# Mutating a minibinder against a glutaredoxin domain-containing protein

The target is a glutaredoxin domain-containing protein from a Nitrospinota bacterium.

Target sequence: MEVSVQASSRKDVVDEGNVDSLLDGVADVYSTKSRKVIHLNIKKENPAREDVLALLMGRSGTLRAPVIKHRNTLIVGFDEETYAKVLQ

Starting binder sequence: DDDNVTLWLKTRDGGNSYVWHEVSASPSKLLKVDPPILKERREFYGDDGFDDDDFEARKILAYFKKQ

A model of the two together, with the target as the first chain:
């Protein structure tokens, strides 16, 4: 039995008002900005919600793309090494 | 399988709105996506300008739908 690819689409804007479900169960965030990868360990750093959102949102206040969620890790923005490390 | 990866992309619908796409796939299928295209879009538009111009995001979505 082959595991299928599931896809869906929605027109809603993702912003601070509805992003919390994305953060469910997330222990680590990797955010790529200006070729720099920032890693946030939520359990160890106990960041303020504002600091977590700063890693997720672009200048318009909406969620940056692409975003990957795997197990308890969220990756915002694209970085090849981070993708390889997290998805191996 | 709970080990799946969720990928979120957005494309423009021709106006000020975006259509969000959620793709769930195994890690091995996701790694077949062509990340250099996403990197190129980021370098061209900057961090906040990575707007998933319709063509490239649709190409990634089409790839996952074919699998």
């Amino acid at each position: 039995m082959e595991v299928s690819v599931q896809a869906s689409s929605r027109k809603d804007v993702v912003d601070e008002g509805n992003v919390d479900s994305l953060l469910d169960g997330v222990a680590d965030v990797y955010s790529t900005k200006s070729r720099k990868v920032i890693h946030l360990n939520i359990k160890k750093e106990n960041p303020a919600r504002e600091d977590v959102l700063a890693l997720l949102m672009g200048r318009s206040g909406t969620l940056r793309a692409p975003v990957i969620k795997h197990r308890n890790t969220l990756i915002v923005g694209f970085d090849e090494e981070t993708y390889a490390k997290v998805l191996q | 399988d709970d080990d799946n990866v969720t990928l979120w992309l957005k494309t423009r619908d021709g106006g000020n709105s975006y259509v969000w796409h959620e793709v769930s796939a195994s890690p091995s299928k996701l790694l077949k996506v062509d990340p250099p295209i996403l990197k190129e879009r980021r370098e061209f538009y900057g961090d906040d300008g990575f707007d998933d111009d319709d063509f490239e995001a649709r190409k990634i979505l089409a790839y996952f739908k074919k699998q």

All structures and effects on binding described here are predicted by computer, and none has been measured at the bench.

## 1. V19→T and A25→V

The first variant puts V19→T and A25→V into the binder's second strand, and it outperforms the starting design in silico. V19 rests against target K11, whereas the similarly shaped but more polar threonine sits against target S9. Position 25 trades packing on target V5 for a light touch on target S4, and binder D48 gains a salt bridge to target R59. Neither mutation can be credited alone. Both are kept, and this variant becomes the reference, the design on which new mutations are made and judged.

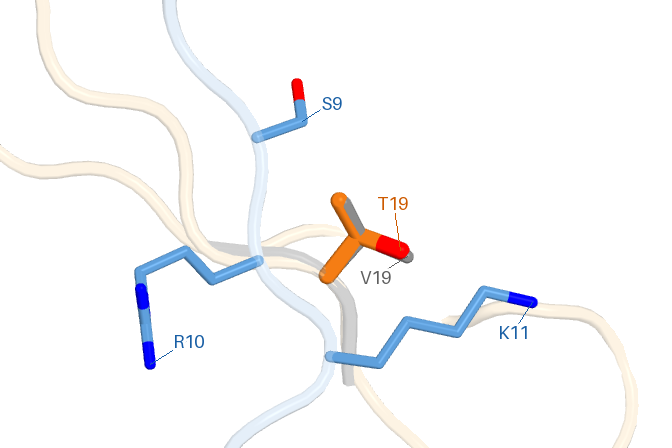
V19→T beside target S9, R10 and K11, with the old side chain in gray, the new one in orange and target residues in blue. Only one of the repeated predictions is pictured each time, with dashes for its possible hydrogen bonds; the text follows the consensus of the predictions, so the two can differ.

## 2. W8→Y, V25→I and D53→E

With W8→Y, V25→I and D53→E, computed binding holds steady. In the first strand, tyrosine keeps tryptophan's packing on target L22 and V67 and its backbone pairing with V67, but loses target K69. I25 reaches target V5, while loop residue 53 gives up a faint contact with target A65. A smaller aromatic ring seems adequate at position 8, but the reference stays as it is.

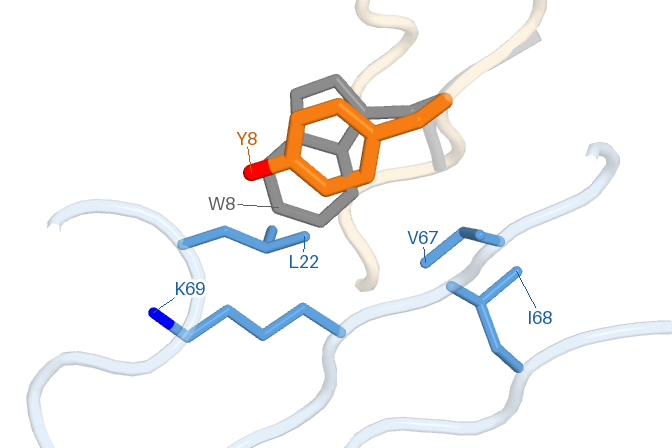
W8→Y among target L22, V67, I68 and K69.

## 3. K39→V and D47→R

Combining K39→V with D47→R leaves computed binding about where it was. In the first helix, K39's salt bridge to target E80 gives way to valine packing against target F78, so a nonpolar contact may offset a charged one. Loop residue 47 has no lasting partner with either charge. Neither mutation is kept.

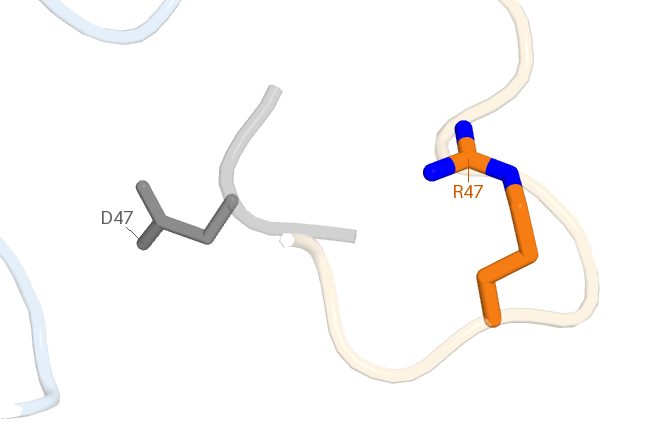
D47→R, with the old binder overlaid on the new pose and no target residue near enough to draw.

## 4. H21→Y and V25→N

H21→Y and V25→N send computed binding down sharply. In the reference's second strand, H21 hydrogen-bonds to target S9 and V25 grazes target S4. The variant cannot be placed reliably on the target, so its contacts are unknown. Tyrosine may be too bulky for histidine's place, or asparagine too polar for a site otherwise filled by alanine, valine or isoleucine.

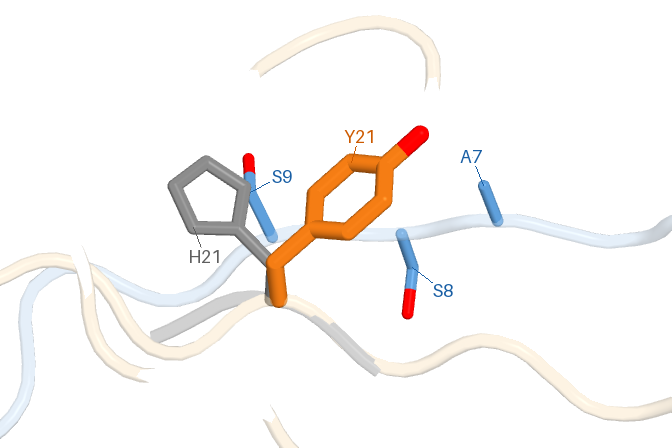
H21→Y next to target A7, S8 and S9.

## 5. K10→Q and K29→A

The variant carrying K10→Q and K29→A matches the reference in silico and is set aside. K10, in the first strand, hydrogen-bonds to the backbone of target L63 and lies against target A65, while glutamine only brushes A65. In the first helix, alanine cannot make K29's hydrogen bond to target S4. Neither lysine appears essential, perhaps because water competes for such polar contacts.

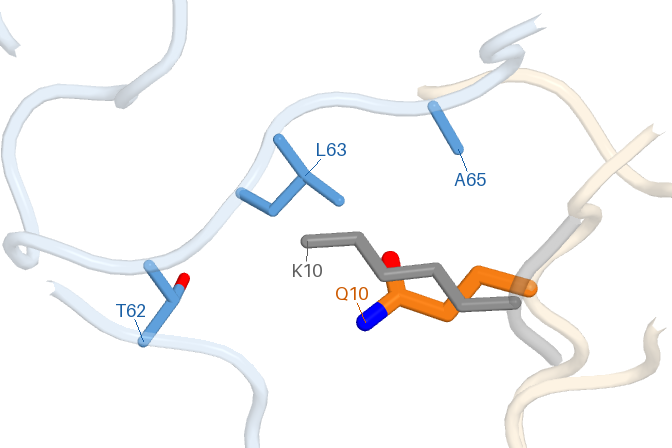
K10→Q near target T62, L63 and A65.

## 6. L9→H, E43→D and F50→M

Computed binding goes down with L9→H, E43→D and F50→M. L9, in the first strand, covers target P66, but histidine merely skims target A65. Loop residue 50 loses its packing on target G58 and R59, and helix residue 43 its marginal contact with target R35. Proline's nonpolar ring plausibly suits leucine better than histidine, although the other mutations may share the blame.

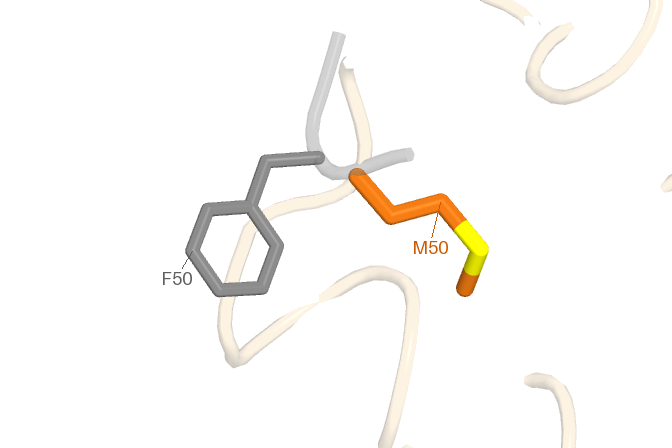
F50→M, with the old binder superimposed on the new pose and no target residue within drawing range.

## 7. K29→A, D47→L and K65→V

Together, K29→A, D47→L and K65→V make no clear difference to computed binding. Position 29 exchanges its hydrogen bond to target S4 for packing on target V3. Positions 47 and 65, the latter in the second helix, have no stable target contact before or after. A hydrophobic side chain probably offers little without a surface to cover, and the reference stands.

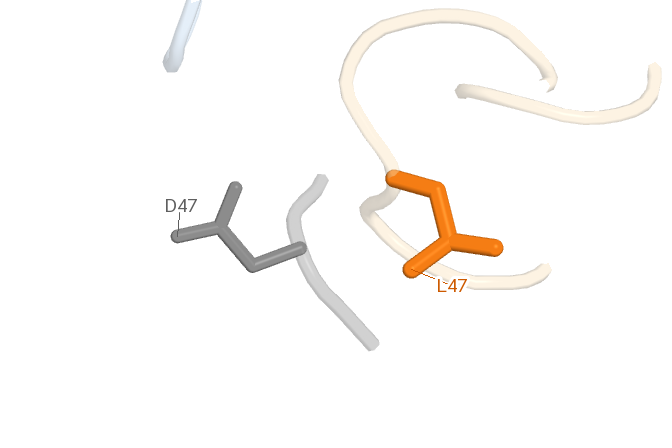
D47→L, with the old binder laid over the new pose and no target residue close enough to show.

## 8. N4→L and V5→R

A variant with N4→L and V5→R underperforms badly in silico. In the reference, loop residue N4 only brushes target K69 and H70, but binder V5, in the first strand, nestles against target I68, H70 and L87. The variant yields no trustworthy pose. Forcing a long, charged arginine into that largely nonpolar patch is the likelier cause, though it is not tested alone.

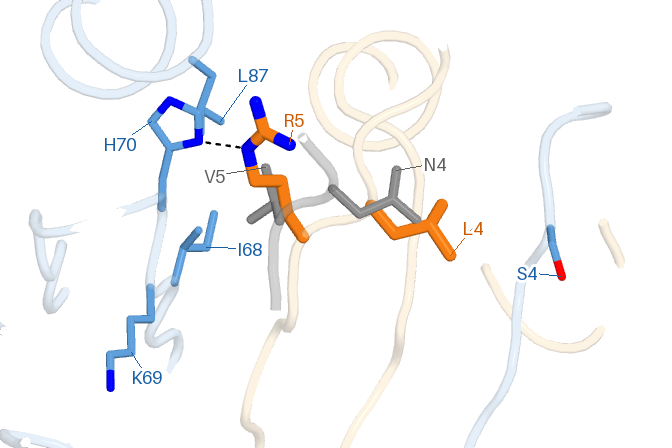
V5→R and N4→L with target S4, I68, K69, H70 and L87.

## 9. E43→K and F50→W

After E43→K and F50→W, computed binding is essentially unchanged. Position 43 loses its slight contact with target R35. Tryptophan at 50 settles on target P66, whereas phenylalanine lies on target G58 and R59. The loop seems able to swap one resting place for another without profit, and neither mutation is carried forward.

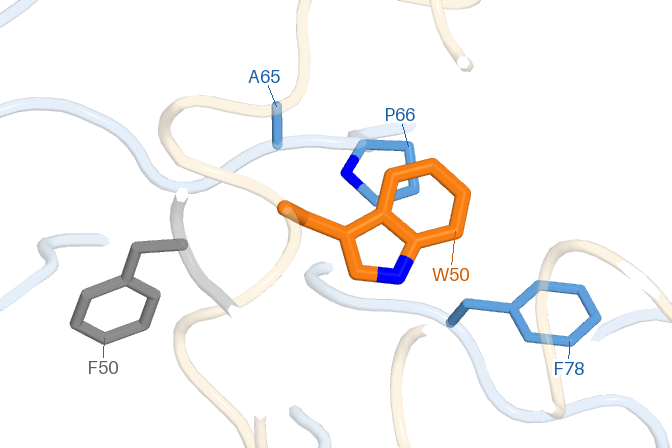
F50→W near target A65, P66 and F78, with the old binder overlaid on the new pose.

## 10. W20→T and D52→L

W20→T and D52→L make computed binding go up. In the second strand, T20 gives up tryptophan's packing on target V14, L63 and A65, but keeps the backbone pairing with target R10 and adds a hydrogen bond to the backbone of target D12. In the loop, D52 has no steady partner, while leucine lies against target A65 and P66 and pairs its backbone with A65.

Binder Y18 and F50 also gain backbone hydrogen bonds, to target D12 and F78 respectively, and binder W8 now reaches target L63. Threonine favors strands and may extend the pairing, while leucine may anchor the loop on nonpolar surface. Their shares cannot be separated, and both enter the new reference.

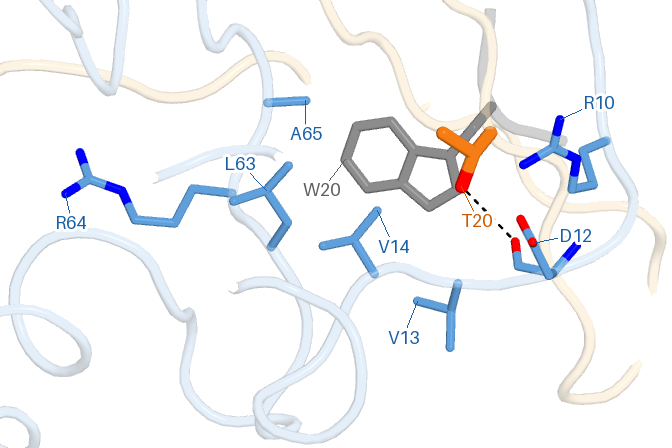
W20→T amid target R10, D12, V13, V14, L63, R64 and A65.

## 11. S24→D and F64→A

With S24→D and F64→A, the binder underperforms the new reference in silico. Strand residue 24 keeps its backbone pairing with target Q6, but alanine in the second helix is too short to replace F64 against target V5. Losing that hydrophobic cover is a reasonable explanation, though aspartate is also a poor strand former. Added salt bridges from binder K39 and D48 to target E80 and R59 do not rescue the variant.

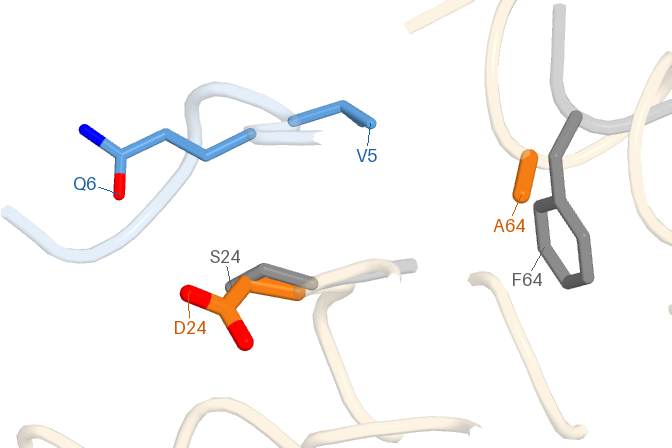
S24→D and F64→A beside target V5 and Q6.

## 12. Y18→F and P27→I

Y18→F and P27→I leave computed binding level. F18 retains the strand's backbone bond to target D12 and adds packing on target V13. In the first helix, I27 touches target L87 as well as proline's partner, target H70. However, binder L30 loses its own contact with L87, so gains and losses may cancel. The reference is retained.

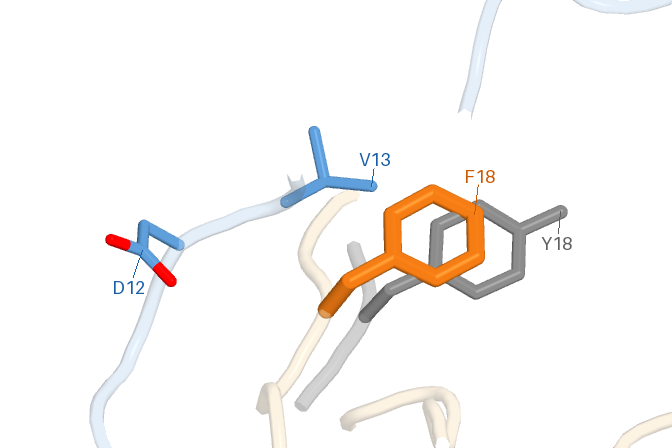
Y18→F alongside target D12 and V13.

## 13. D47→N and L52→R

The loop mutations D47→N and L52→R bring computed binding down. Position 47 remains without a firm contact, while arginine at 52 loses both the packing on target A65 and P66 and the backbone bond to A65. Since earlier replacements at 47 are tolerated, the result points to leucine as a useful anchor on this small nonpolar patch.

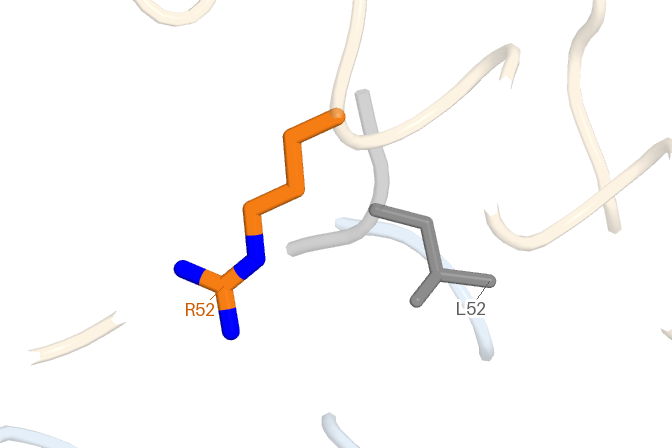
L52→R, with the old binder placed on the new pose and no target residue near enough to appear.

## 14. L9→R and D48→Q

Computed binding goes down steeply with L9→R and D48→Q. In the reference, L9 sits on target P66, and loop residue D48 lies against target R35 and forms a salt bridge with it. No dependable pose emerges for the variant. One mutation brings charge to a nonpolar contact and the other removes charge from an ion pair, so either could be responsible.

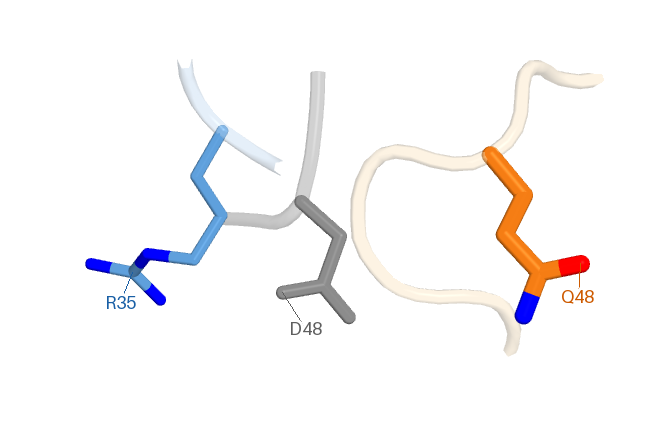
D48→Q near target R35, with the variant laid onto the earlier design's pose.

## 15. D3→Y, D34→L and Q67→M

The variant bearing D3→Y, D34→L and Q67→M outperforms the reference in silico. Near the N-terminus, tyrosine replaces a salt bridge to target R71 with packing against that residue, and keeps the hydrogen bond from its backbone to target H70. In the first helix, L34 meets target Y83, where aspartate has no steady contact. At the C-terminus, M67 packs against target V5, which glutamine only grazes.

Binder P35 and L38 also gain packing on target F78 and P66, respectively. All three mutations supply nonpolar surface, which may explain their joint benefit, and they are carried forward as the new reference.

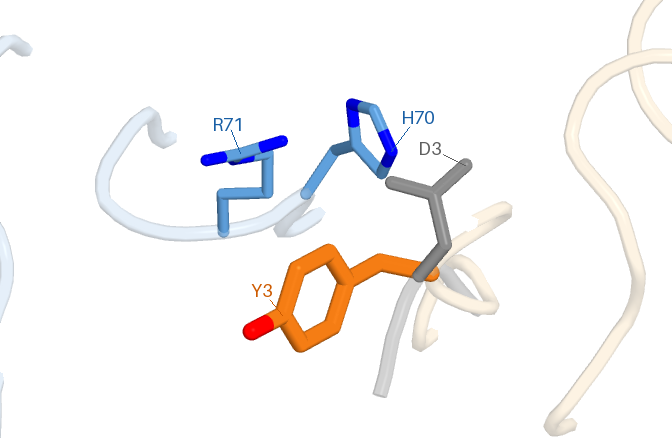
D3→Y beside target H70 and R71.

## 16. F50→M and F64→K

Pairing F50→M with F64→K drives computed binding far down. F50 lies against target R64 and hydrogen-bonds to it through its backbone, whereas methionine just skims target F78. K64 still reaches target V5 and adds target A7, but it brings a charge to two nonpolar side chains. That mismatch may be costly, in keeping with the decline of the variant containing F64→A.

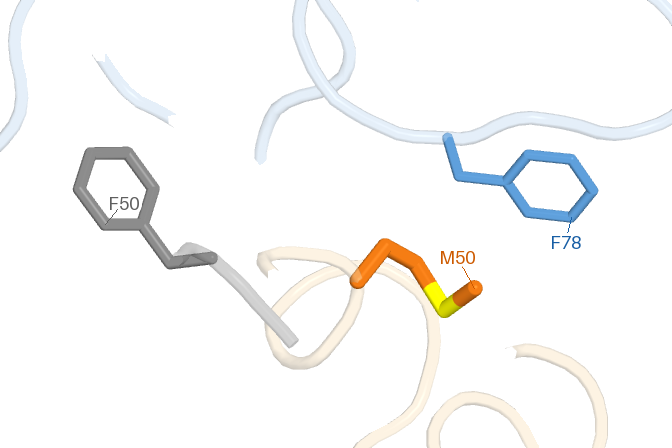
F50→M near target F78, with the old binder superimposed on the new pose.

## 17. R42→E and D47→R

With the charge reversals R42→E and D47→R, the variant underperforms by a wide margin in silico. R42, in the first helix, packs against target R35 and F78 despite sharing R35's positive charge, and D47 now rests on target S34. Neither replacement holds a contact, and the pose shifts. Glutamate might look like the natural partner for R35, but arginine's long side chain may matter more as packing surface. D47→R is tolerated in variant 3, which casts suspicion on R42→E, although position 47 has no contact to lose in that earlier setting.

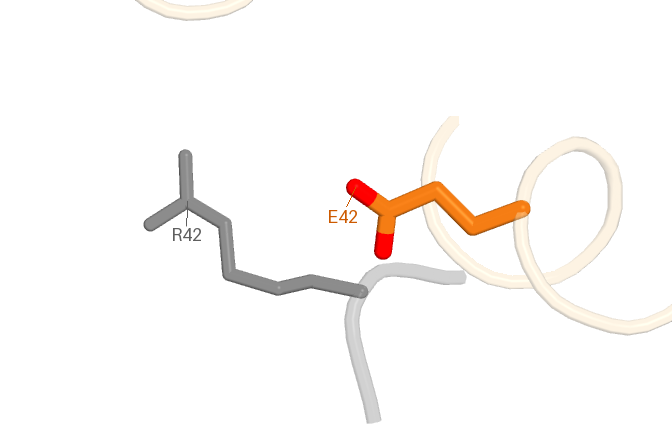
R42→E, with the old binder overlaid on the new pose and no target residue in drawing range.

## 18. K29→A, L38→M and F50→L

K29→A, L38→M and F50→L perform on a par with the reference in silico and are not kept. Methionine preserves L38's packing from the first helix onto target P66 and F78. A29 lets go of target S4 and just brushes target V3, while L50 loses the contacts with target R64. Phenylalanine thus seems dispensable at 50, making F64→K the stronger suspect in variant 16.

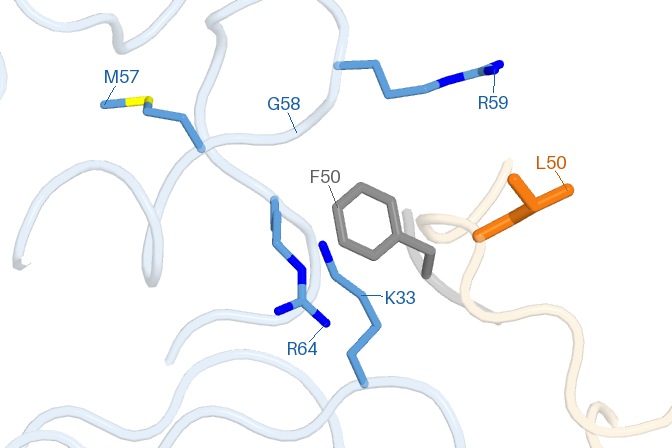
F50→L with target K33, M57, G58, R59 and R64.

## 19. L9→V and S24→M

On introducing L9→V and S24→M, computed binding goes down. The shorter valine makes only glancing contact with target A65 and P66, where leucine packs against P66. M24 keeps the backbone pairing with target Q6 and adds packing on it, while binder Y3 loses its hold on target H70 and R71. Every variant replacing L9 fares worse, suggesting that its reach matters along with its nonpolar character. Both variants replacing S24 also decline, however, so a cost there remains possible.

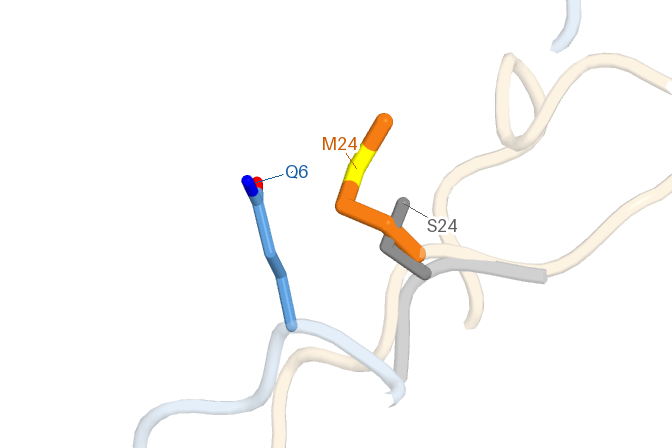
S24→M next to target Q6.

## The resulting design

The best design overall is variant 15, which far outperforms the start in silico and has a confidently predicted interface. It carries D3→Y, V19→T, W20→T, A25→V, D34→L, D52→L and Q67→M.

Final binder sequence: DDYNVTLWLKTRDGGNSYTTHEVSVSPSKLLKVLPPILKERREFYGDDGFDLDDFEARKILAYFKKM

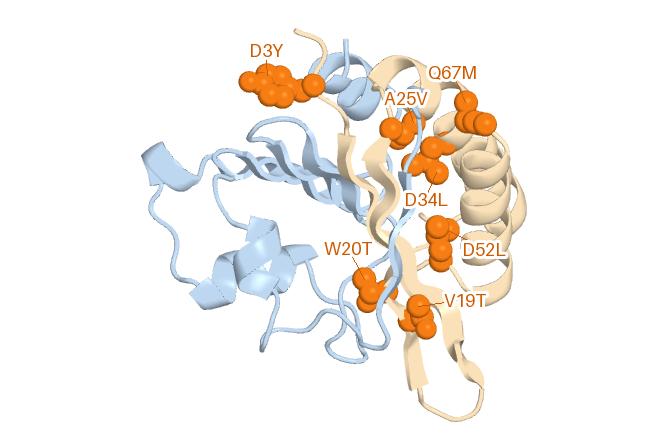
The whole final complex, with the target in pale blue, the binder in pale orange and side chains that differ from the start as orange spheres.

## What this target wants from a binder

The predictions favor two binder strands paired with the target's backbone and surrounded by nonpolar packing. In the first strand, T6 and W8 pair with target K69 and V67. The preferred side chains are a compact hydrophobic one at 5 against target I68 and H70, an aromatic at 8, and leucine at 9 against target P66. In the second strand, positions 18, 20, 22 and 24 pair with target D12, R10, S8 and Q6. The best design has threonines at 19 and 20, histidine at 21 bonding to target S9, serine at 24 and a nonpolar residue at 25.

Around the strands, the predictions favor leucine at 34 on target Y83, leucine or methionine at 38 on target P66 and F78, arginine at 42 on target R35 and F78, and leucine at 52 on target A65 and P66. Binder F64 and M67 cover target V5, and binder Y3 lies along target R71. Because the mutations come in groups, each of these preferences is an inference.

The models disfavor charge at binder positions 5, 9, 52 and 64, shorter side chains at 9 and 64, and probably glutamate at 42. Binder positions 10, 29, 39, 50 and 65 appear more forgiving, but no variant that changes them raises computed binding.